Design review of a nanobody against a bacterial ABM domain-containing protein

The target, a bacterial ABM domain-containing protein or one domain of it, had this sequence: MYGLIGKMIAAPGKRDDLIAILLEGIAGMPGCLSYIVAADPADADAIWITEVWDNAASHQASLSLPSVRAAIDRARPIIAGFGDSTVTTPVGGHGL

The starting nanobody (VHH) had this sequence: QVQLVESGGGLVQPGGSLRLSCAASGFDFDNLYVNWVRQPPGKGLEWVSGIKVELDLETYADSVEGRFTIIRDNDKKMVYLQMTSLKTEDTAVYYCARYNNKSSPRKFDHEGQGTQVTVSS

Folding the sequences together gives this model.
């Protein structure tokens, strides 16, 4: 399994809009086992994203999906920054 | 450890253009996240632009949208900020930086001393 944990920063006042765009874009991704979008309770503009994929190739392939590209294009004007991504090797989890 | 070092600042007239450079080292360039931030005279840090190279995704603050373009060069492991239609309010020290995911409120990490951009007649 291939995991990612990252942070995205929304433009001021736009976090809920950005979350909605992200949630629309992640439907039907081949090889995606889990994709969780979470509001940071300590930073009103920050979003945490936790991903689990069957392998890294499935994650890489998802970046070219039309639904993912459309979501990226809609999100572009309301993103105000990126945090680091951490790659993980998931070994299991509830719901996986 | 990721190290980001910016350069290419200078003095330019209003309406002019300038390209800043960010050299990245100690990191896989394809997994690189880079933010451009600036510090105007006597003010705090202000986010300008960001790129997530993996997504081919560039974003901009409203104040620079349409005037600044973030550009990547994978072969040279460089990220550029192409600035056009420069205004006096763009005068600042510019940094390329990463946000610290562990901090709340957010902090950014930068290794360089910044590069001065001065827009003046």

The site centred on the target's strand and loop from Ile79 to Ser85, with Phe82 in the middle. On one side were helices carrying Leu63, Ile72 and Arg76, and on the other a strand carrying Lys7 and Ile9 and an acidic loop with Asp43 and Asp45. The nanobody met the helices with its second binding loop (CDR2) and the opposite side with its third (CDR3). Numbering is sequential along each chain and follows no antibody scheme.

All structures and binding outcomes were computational estimates, and none was measured. Each variant was made from and compared with the best design so far, the incumbent.

The first variant put aspartate in place of Asn100 in CDR3, and predicted affinity was essentially unchanged. Neither side chain kept a lasting contact with the target, so the added charge probably had nothing to act on. The starting design stayed the incumbent.

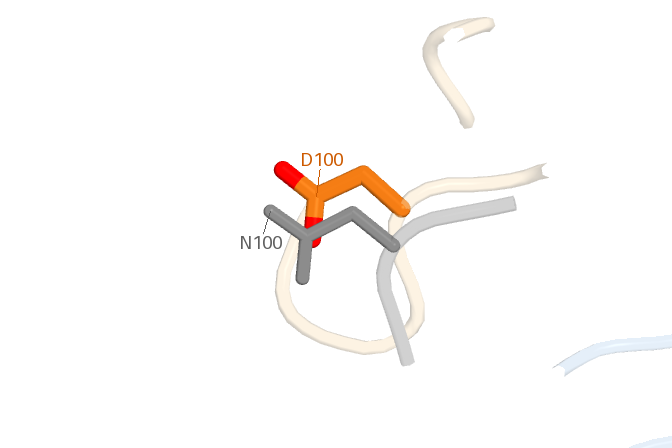
Aspartate in place of binder Asn100, with the old side chain gray and the new one orange; target residues, blue in close-ups, are too distant to appear here. The close-ups each come from a single predicted structure, whose polar contacts are dashed; the text counts only contacts that most of the models share.

Lysine in place of Tyr33 in CDR1, with isoleucine in place of Glu58 in CDR2, was neither favored nor disfavored by the calculation. The tyrosine had rested against target Phe82, Gly83 and Asp84, whereas the lysine kept Phe82 and hydrogen-bonded to target Ser85. Isoleucine gave up the glutamate's salt bridge and backbone hydrogen bond to target Arg76. Gains and losses may have cancelled, and neither swap was kept.

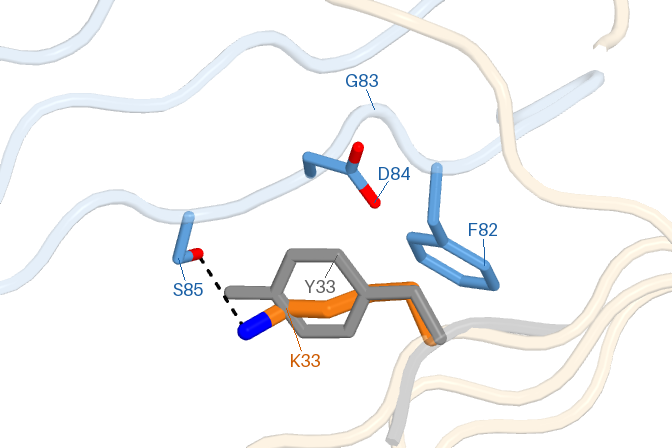
Lysine in place of binder Tyr33, beside target Phe82, Gly83, Asp84 and Ser85.

The next variant combined aspartate in place of Asn35, just after CDR1, with threonine in place of Arg106 in CDR3. It was expected to reduce affinity sharply and was dropped. Asn35 had hydrogen-bonded to the backbone of target Phe82, while Arg106 had touched target Ile9 and formed salt bridges with Asp43 and Asp45. The variant could not be placed reliably on the target. Losing the positive charge beside that acidic loop was a plausible cause, although the two swaps were not separated.

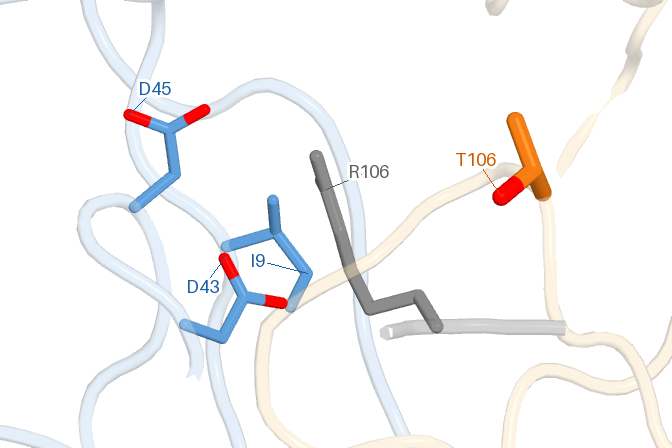
Threonine in place of binder Arg106, overlaid on the earlier design's pose, with target Ile9, Asp43 and Asp45.

Glutamate in place of Asp56 in CDR2 and tryptophan in place of Tyr99 in CDR3 left expected affinity about level. Either acid only grazed the target's helical side. The larger ring met the same target residues as tyrosine, Ile9, Gly81 and Phe82, while binder Asn101 lost its backbone hydrogen bond to target Lys7. The extra bulk seemed to find little new to hold, and the incumbent stood.

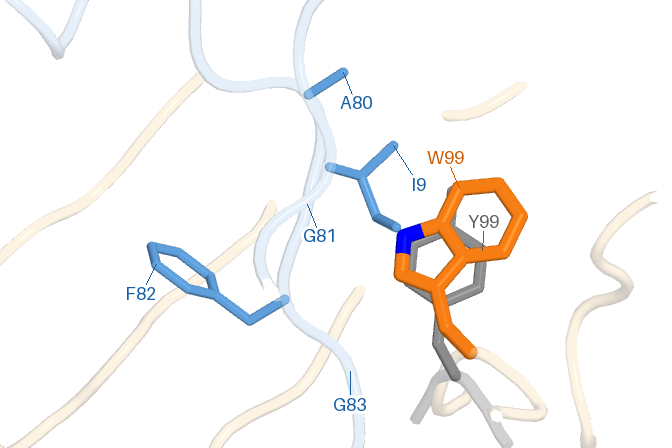
Tryptophan in place of binder Tyr99, with target Ile9 and Ala80 through Gly83.

Two CDR2 swaps, tyrosine in place of Glu54 and glutamine in place of Leu57, were together strongly disfavored by the calculation and were discarded. Glu54 had lain against target Leu63, and Leu57 among target Ile72, Arg76 and Phe82. No dependable bound structure emerged. A polar amide may have suited the leucine's largely greasy surroundings poorly, but the bulky ring at 54 could also have been responsible.

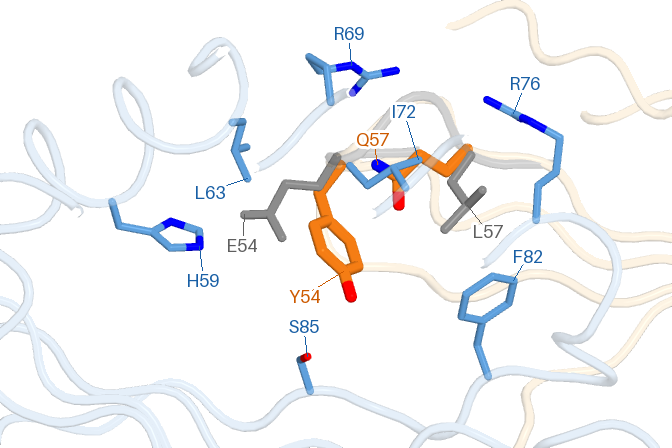
Glutamine in place of binder Leu57 and tyrosine in place of Glu54, overlaid on the earlier design's pose near target His59, Leu63, Ile72, Arg76 and Phe82.

With phenylalanine in place of Tyr99 and glutamine in place of Ser104, both in CDR3, the prediction hardly moved. Phenylalanine retained the contacts with target Ile9, Gly81 and Phe82 and added Gly83, suggesting that the tyrosine hydroxyl was dispensable. Ser104 had only brushed target Ala42, and glutamine found no consistent partner. The variant was not adopted.

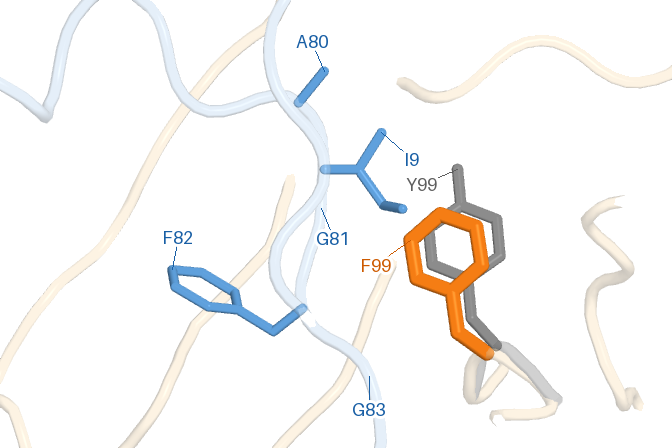
Phenylalanine in place of binder Tyr99, near target Ile9, Gly81, Phe82 and Gly83.

Phenylalanine in place of Tyr99 was then paired with phenylalanine in place of Leu57. This variant was expected to enhance affinity and became the incumbent. The ring at 57 kept the leucine's contacts with target Ile72, Arg76 and Phe82 and also reached Ile79, while binder Leu55 gained contact with target Phe82. Binder Phe99 now leaned only on Phe82, and framework Trp47 drew away from target Ala80 and Gly81. Since the swap at 99 had made no difference in its earlier pairing, fuller hydrophobic packing around 57 was the likelier explanation, though that swap was not tested alone.

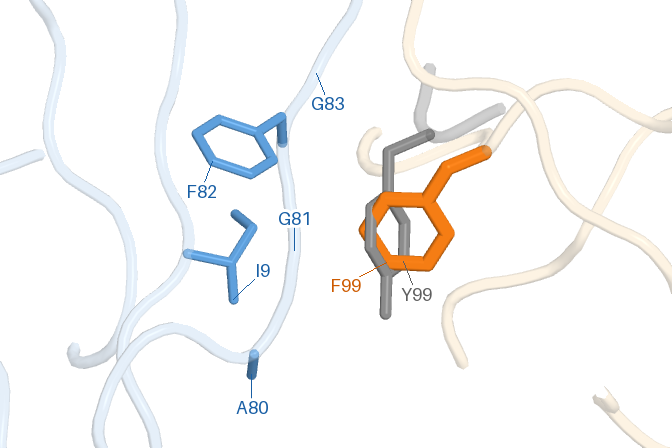
Phenylalanine in place of binder Tyr99, shown with target Ile9 and Ala80 through Gly83.

Isoleucine in place of Tyr33 with alanine in place of Glu54 was expected to reduce affinity, so the incumbent remained. Tyr33 had covered target Gly81 and Phe82, whereas isoleucine touched Phe82 and Asp84. Alanine lost the glutamate's faint contact with target His59, and binder Lys52 lost its hydrogen bond to target Ser85. A flat ring may fit over this glycine-rich stretch better than a branched chain does, but shortening residue 54 could have mattered as much.

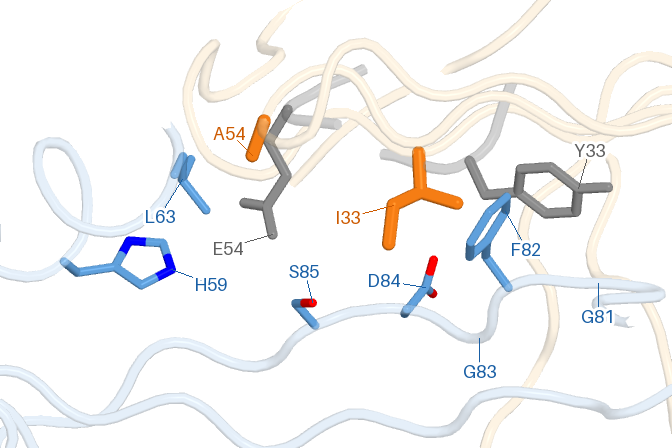
Isoleucine in place of binder Tyr33 and alanine in place of Glu54, with target His59, Leu63 and Gly81 through Ser85.

Arginine in place of Glu54 came next, with asparagine in place of Arg98 at the base of CDR3. The calculation disfavored the pair, and it was set aside. Arg54 made new hydrogen bonds to target Tyr2 and His59, but the short, neutral Asn98 lost the salt bridge and packing with target Asp84. The bond from binder Lys52 to target Ser85 also went. The new contacts apparently did not make up for those surrendered.

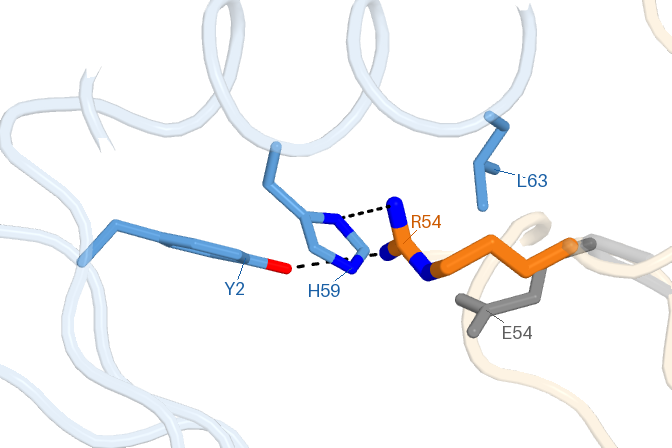
Arginine in place of binder Glu54, beside target Tyr2, His59 and Leu63.

Histidine in place of both Tyr33 and Arg98 lowered predicted affinity and was not carried forward. His33 held on to target Phe82 but not Gly81. His98 still touched target Asp84, with a hydrogen bond replacing the salt bridge. Histidine is smaller than either original residue and mostly uncharged at neutral pH, so reduced cover of the strand and the lost charge pair were both possible causes.

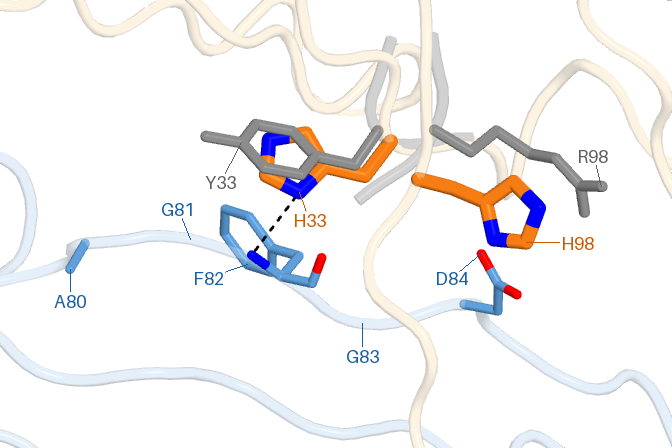
Histidines in place of binder Tyr33 and Arg98, along target Ala80 through Asp84.

Tyrosine in place of Asp28 in CDR1, with tyrosine back in place of Phe99, made no appreciable difference to the calculation. Tyr28 settled against target Val87, which the aspartate had scarcely reached, and Tyr99 regained target Ile9. Binder Asn31 also formed a backbone-to-backbone hydrogen bond with target Ser85. The contacts did not explain why these additions brought no gain, and the incumbent was retained.

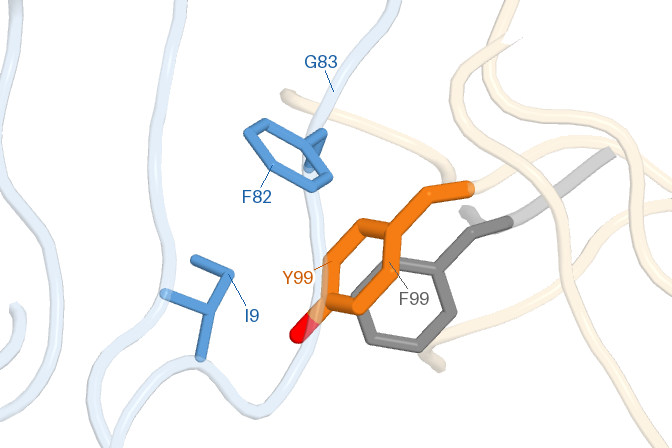
Tyrosine in place of binder Phe99, near target Ile9, Phe82 and Gly83.

Methionine in place of Lys52 in CDR2, together with lysine in place of Arg98, was expected to reduce affinity greatly and was rejected. Lys52 had lain against target Phe82 and hydrogen-bonded to Ser85, and Arg98 had paired with target Asp84. The variant's position was too uncertain to assign new contacts. Methionine lacks lysine's hydrogen-bonding tip, and lysine keeps arginine's charge without its broad, flat head, so either change might have unsettled the centre of the site.

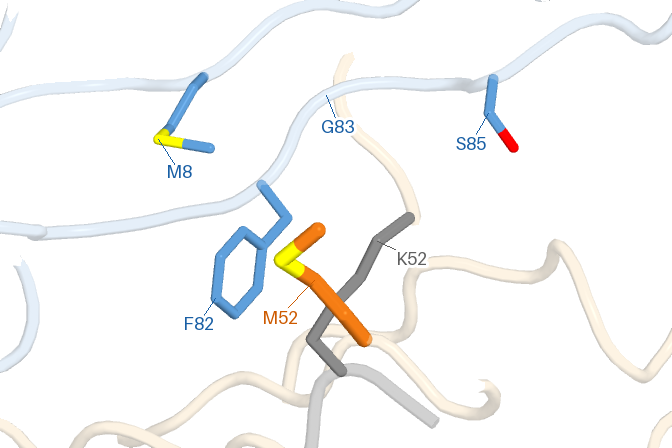
Methionine in place of binder Lys52, with target Met8, Phe82, Gly83 and Ser85.

Leucine in place of Asp28 and histidine in place of Asn31, both in CDR1, were favored by the calculation and passed into a new incumbent. Leu28 made a nonpolar contact with target Val87. Where Asn31 had touched target Ser85, histidine hydrogen-bonded to Tyr2 and lay against Leu4 and Val87. Binder Asn101 also picked up target Ile9. A ring able both to pack and to hydrogen-bond seemed well suited to these strands. Reaching Val87 from position 28 had not sufficed earlier, which pointed toward His31 without isolating it.

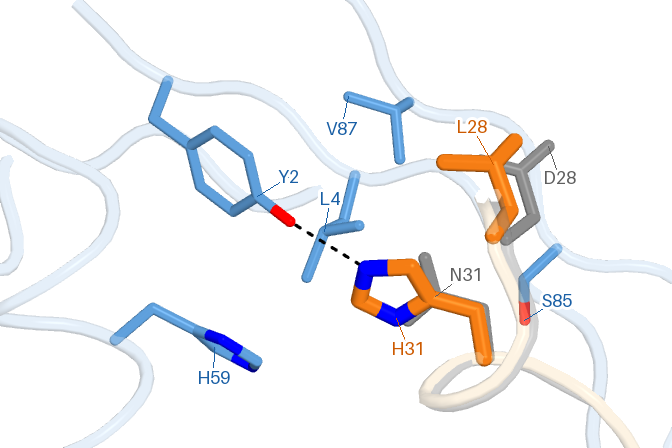
Histidine in place of binder Asn31 and leucine in place of Asp28, with target Tyr2, Leu4, His59, Ser85 and Val87.

Alanine in place of Tyr33 with arginine in place of Lys52 brought a large fall in predicted affinity, and neither was kept. Ala33 lost target Gly81 and contacted Phe82 through Asp84, while Arg52 traded the bond to target Ser85 for bonds to the backbone of Lys7 and Gly83. The nanobody shifted, separating its His31 from target Leu4 and its Glu54 from target Leu63, and breaking the backbone bond from its Leu55 to target Arg69. Reshaping the centre appeared to cost contacts around the edge.

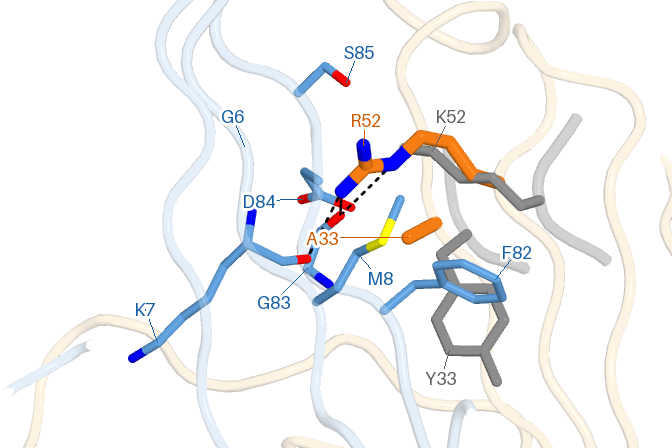
Arginine in place of binder Lys52 and alanine in place of Tyr33, with target Gly6 through Met8 and Phe82 through Ser85.

Leucine back in place of Phe57, with aspartate in place of Asn101 in CDR3, was expected to enhance affinity, and this variant took over as incumbent. Asn101 had simply rested against target Lys7 and Ile9, whereas aspartate formed a salt bridge with Lys7 and touched Ile9 and Gly83. Leu57 kept target Ile72 and Arg76 but gave up Ile79 and Phe82. With packing at 57 diminished, the new charge pair was the more probable source of the gain, although the swaps were assessed only together.

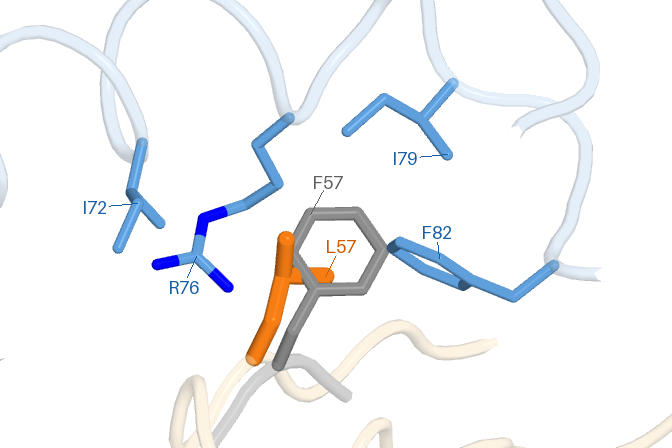
Leucine in place of binder Phe57, among target Ile72, Arg76, Ile79 and Phe82.

Threonine in place of Glu54, a single swap, was heavily disfavored by the calculation and was dropped. Both side chains made only glancing contact with target His59 and Leu63, and threonine also brushed Leu4. Next door, binder Leu55 lost its packing against target Ile72. The short, branched residue may have disturbed CDR2, or the negative charge may have mattered, but the contacts alone did not account for so large an effect.

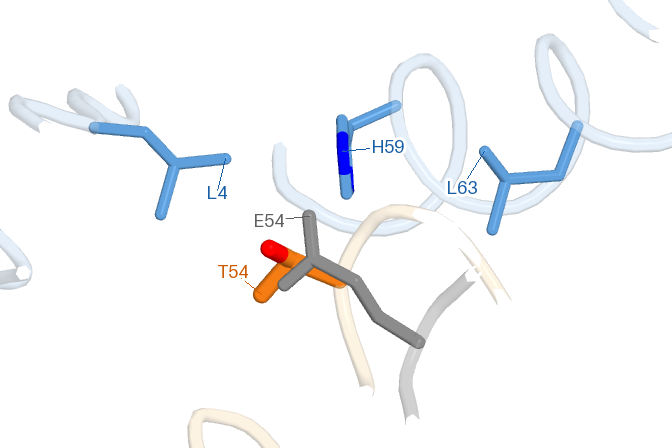
Threonine in place of binder Glu54, near target Leu4, His59 and Leu63.

Glutamine in place of Thr59, just beyond CDR2, was expected to enhance affinity and was adopted. In the incumbent, threonine had only skimmed target Arg76. Glutamine hydrogen-bonded to the backbone of target Ile79, a partner that threonine had held in the starting design. As this was the only swap, the gain belonged to it, probably because the longer side chain could span the gap.

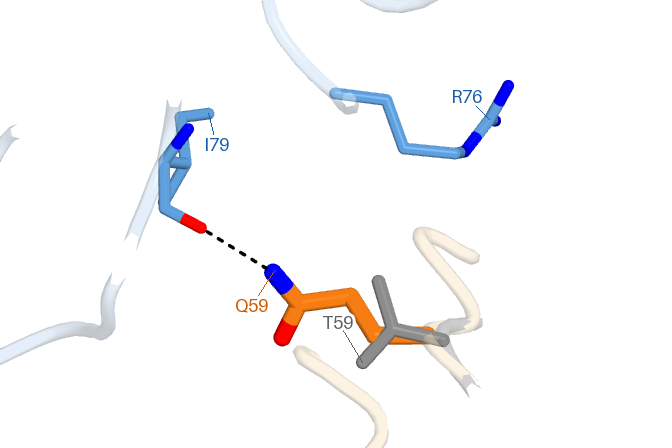
Glutamine in place of binder Thr59, beside target Arg76 and Ile79.

That variant was the best overall, with a confidently modelled interface and predicted binding far better than at the start. It carried leucine in place of Asp28, histidine in place of Asn31, glutamine in place of Thr59, phenylalanine in place of Tyr99 and aspartate in place of Asn101.

Its sequence was: QVQLVESGGGLVQPGGSLRLSCAASGFLFDHLYVNWVRQPPGKGLEWVSGIKVELDLEQYADSVEGRFTIIRDNDKKMVYLQMTSLKTEDTAVYYCARFNDKSSPRKFDHEGQGTQVTVSS

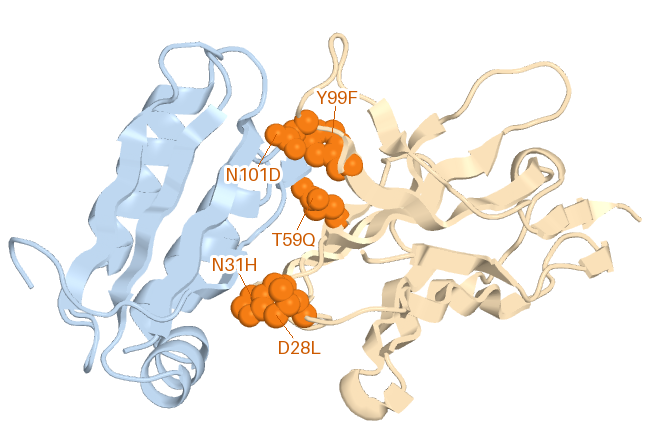
The whole final complex, with the target pale blue, the binder pale orange and the side chains that differ from the start as orange spheres.

The predictions favored a binder that covered target Phe82 and its neighbours with aromatic and aliphatic side chains. On the binder, that meant tyrosine at 33, leucine at 55, leucine or phenylalanine at 57, and lysine at 52, which also bonded to target Ser85. Position 99 tolerated tyrosine, phenylalanine or tryptophan. Around this core they favored complementary charges: binder Arg98 against target Asp84, binder Arg106 against target Asp43 and Asp45, and binder Asp101 against target Lys7. At the edges they favored binder Leu28 with His31 over target Tyr2, Leu4 and Val87, and binder Gln59 reaching the backbone of target Ile79.

The calculations argued against replacing binder Glu54, which in the final model hydrogen-bonded to target His59. Every variant that changed it fared worse, as did every one that changed binder Lys52 or Arg98. Isoleucine, histidine or alanine at 33, glutamine at 57, and aspartate at 35 with threonine at 106 also appeared only in disfavored variants. Apart from threonine at 54, these warnings came from paired swaps, so the blame could not be divided. New hydrogen bonds were no assurance of higher predicted affinity when they came at the expense of the central packing or the charge pair with target Asp84.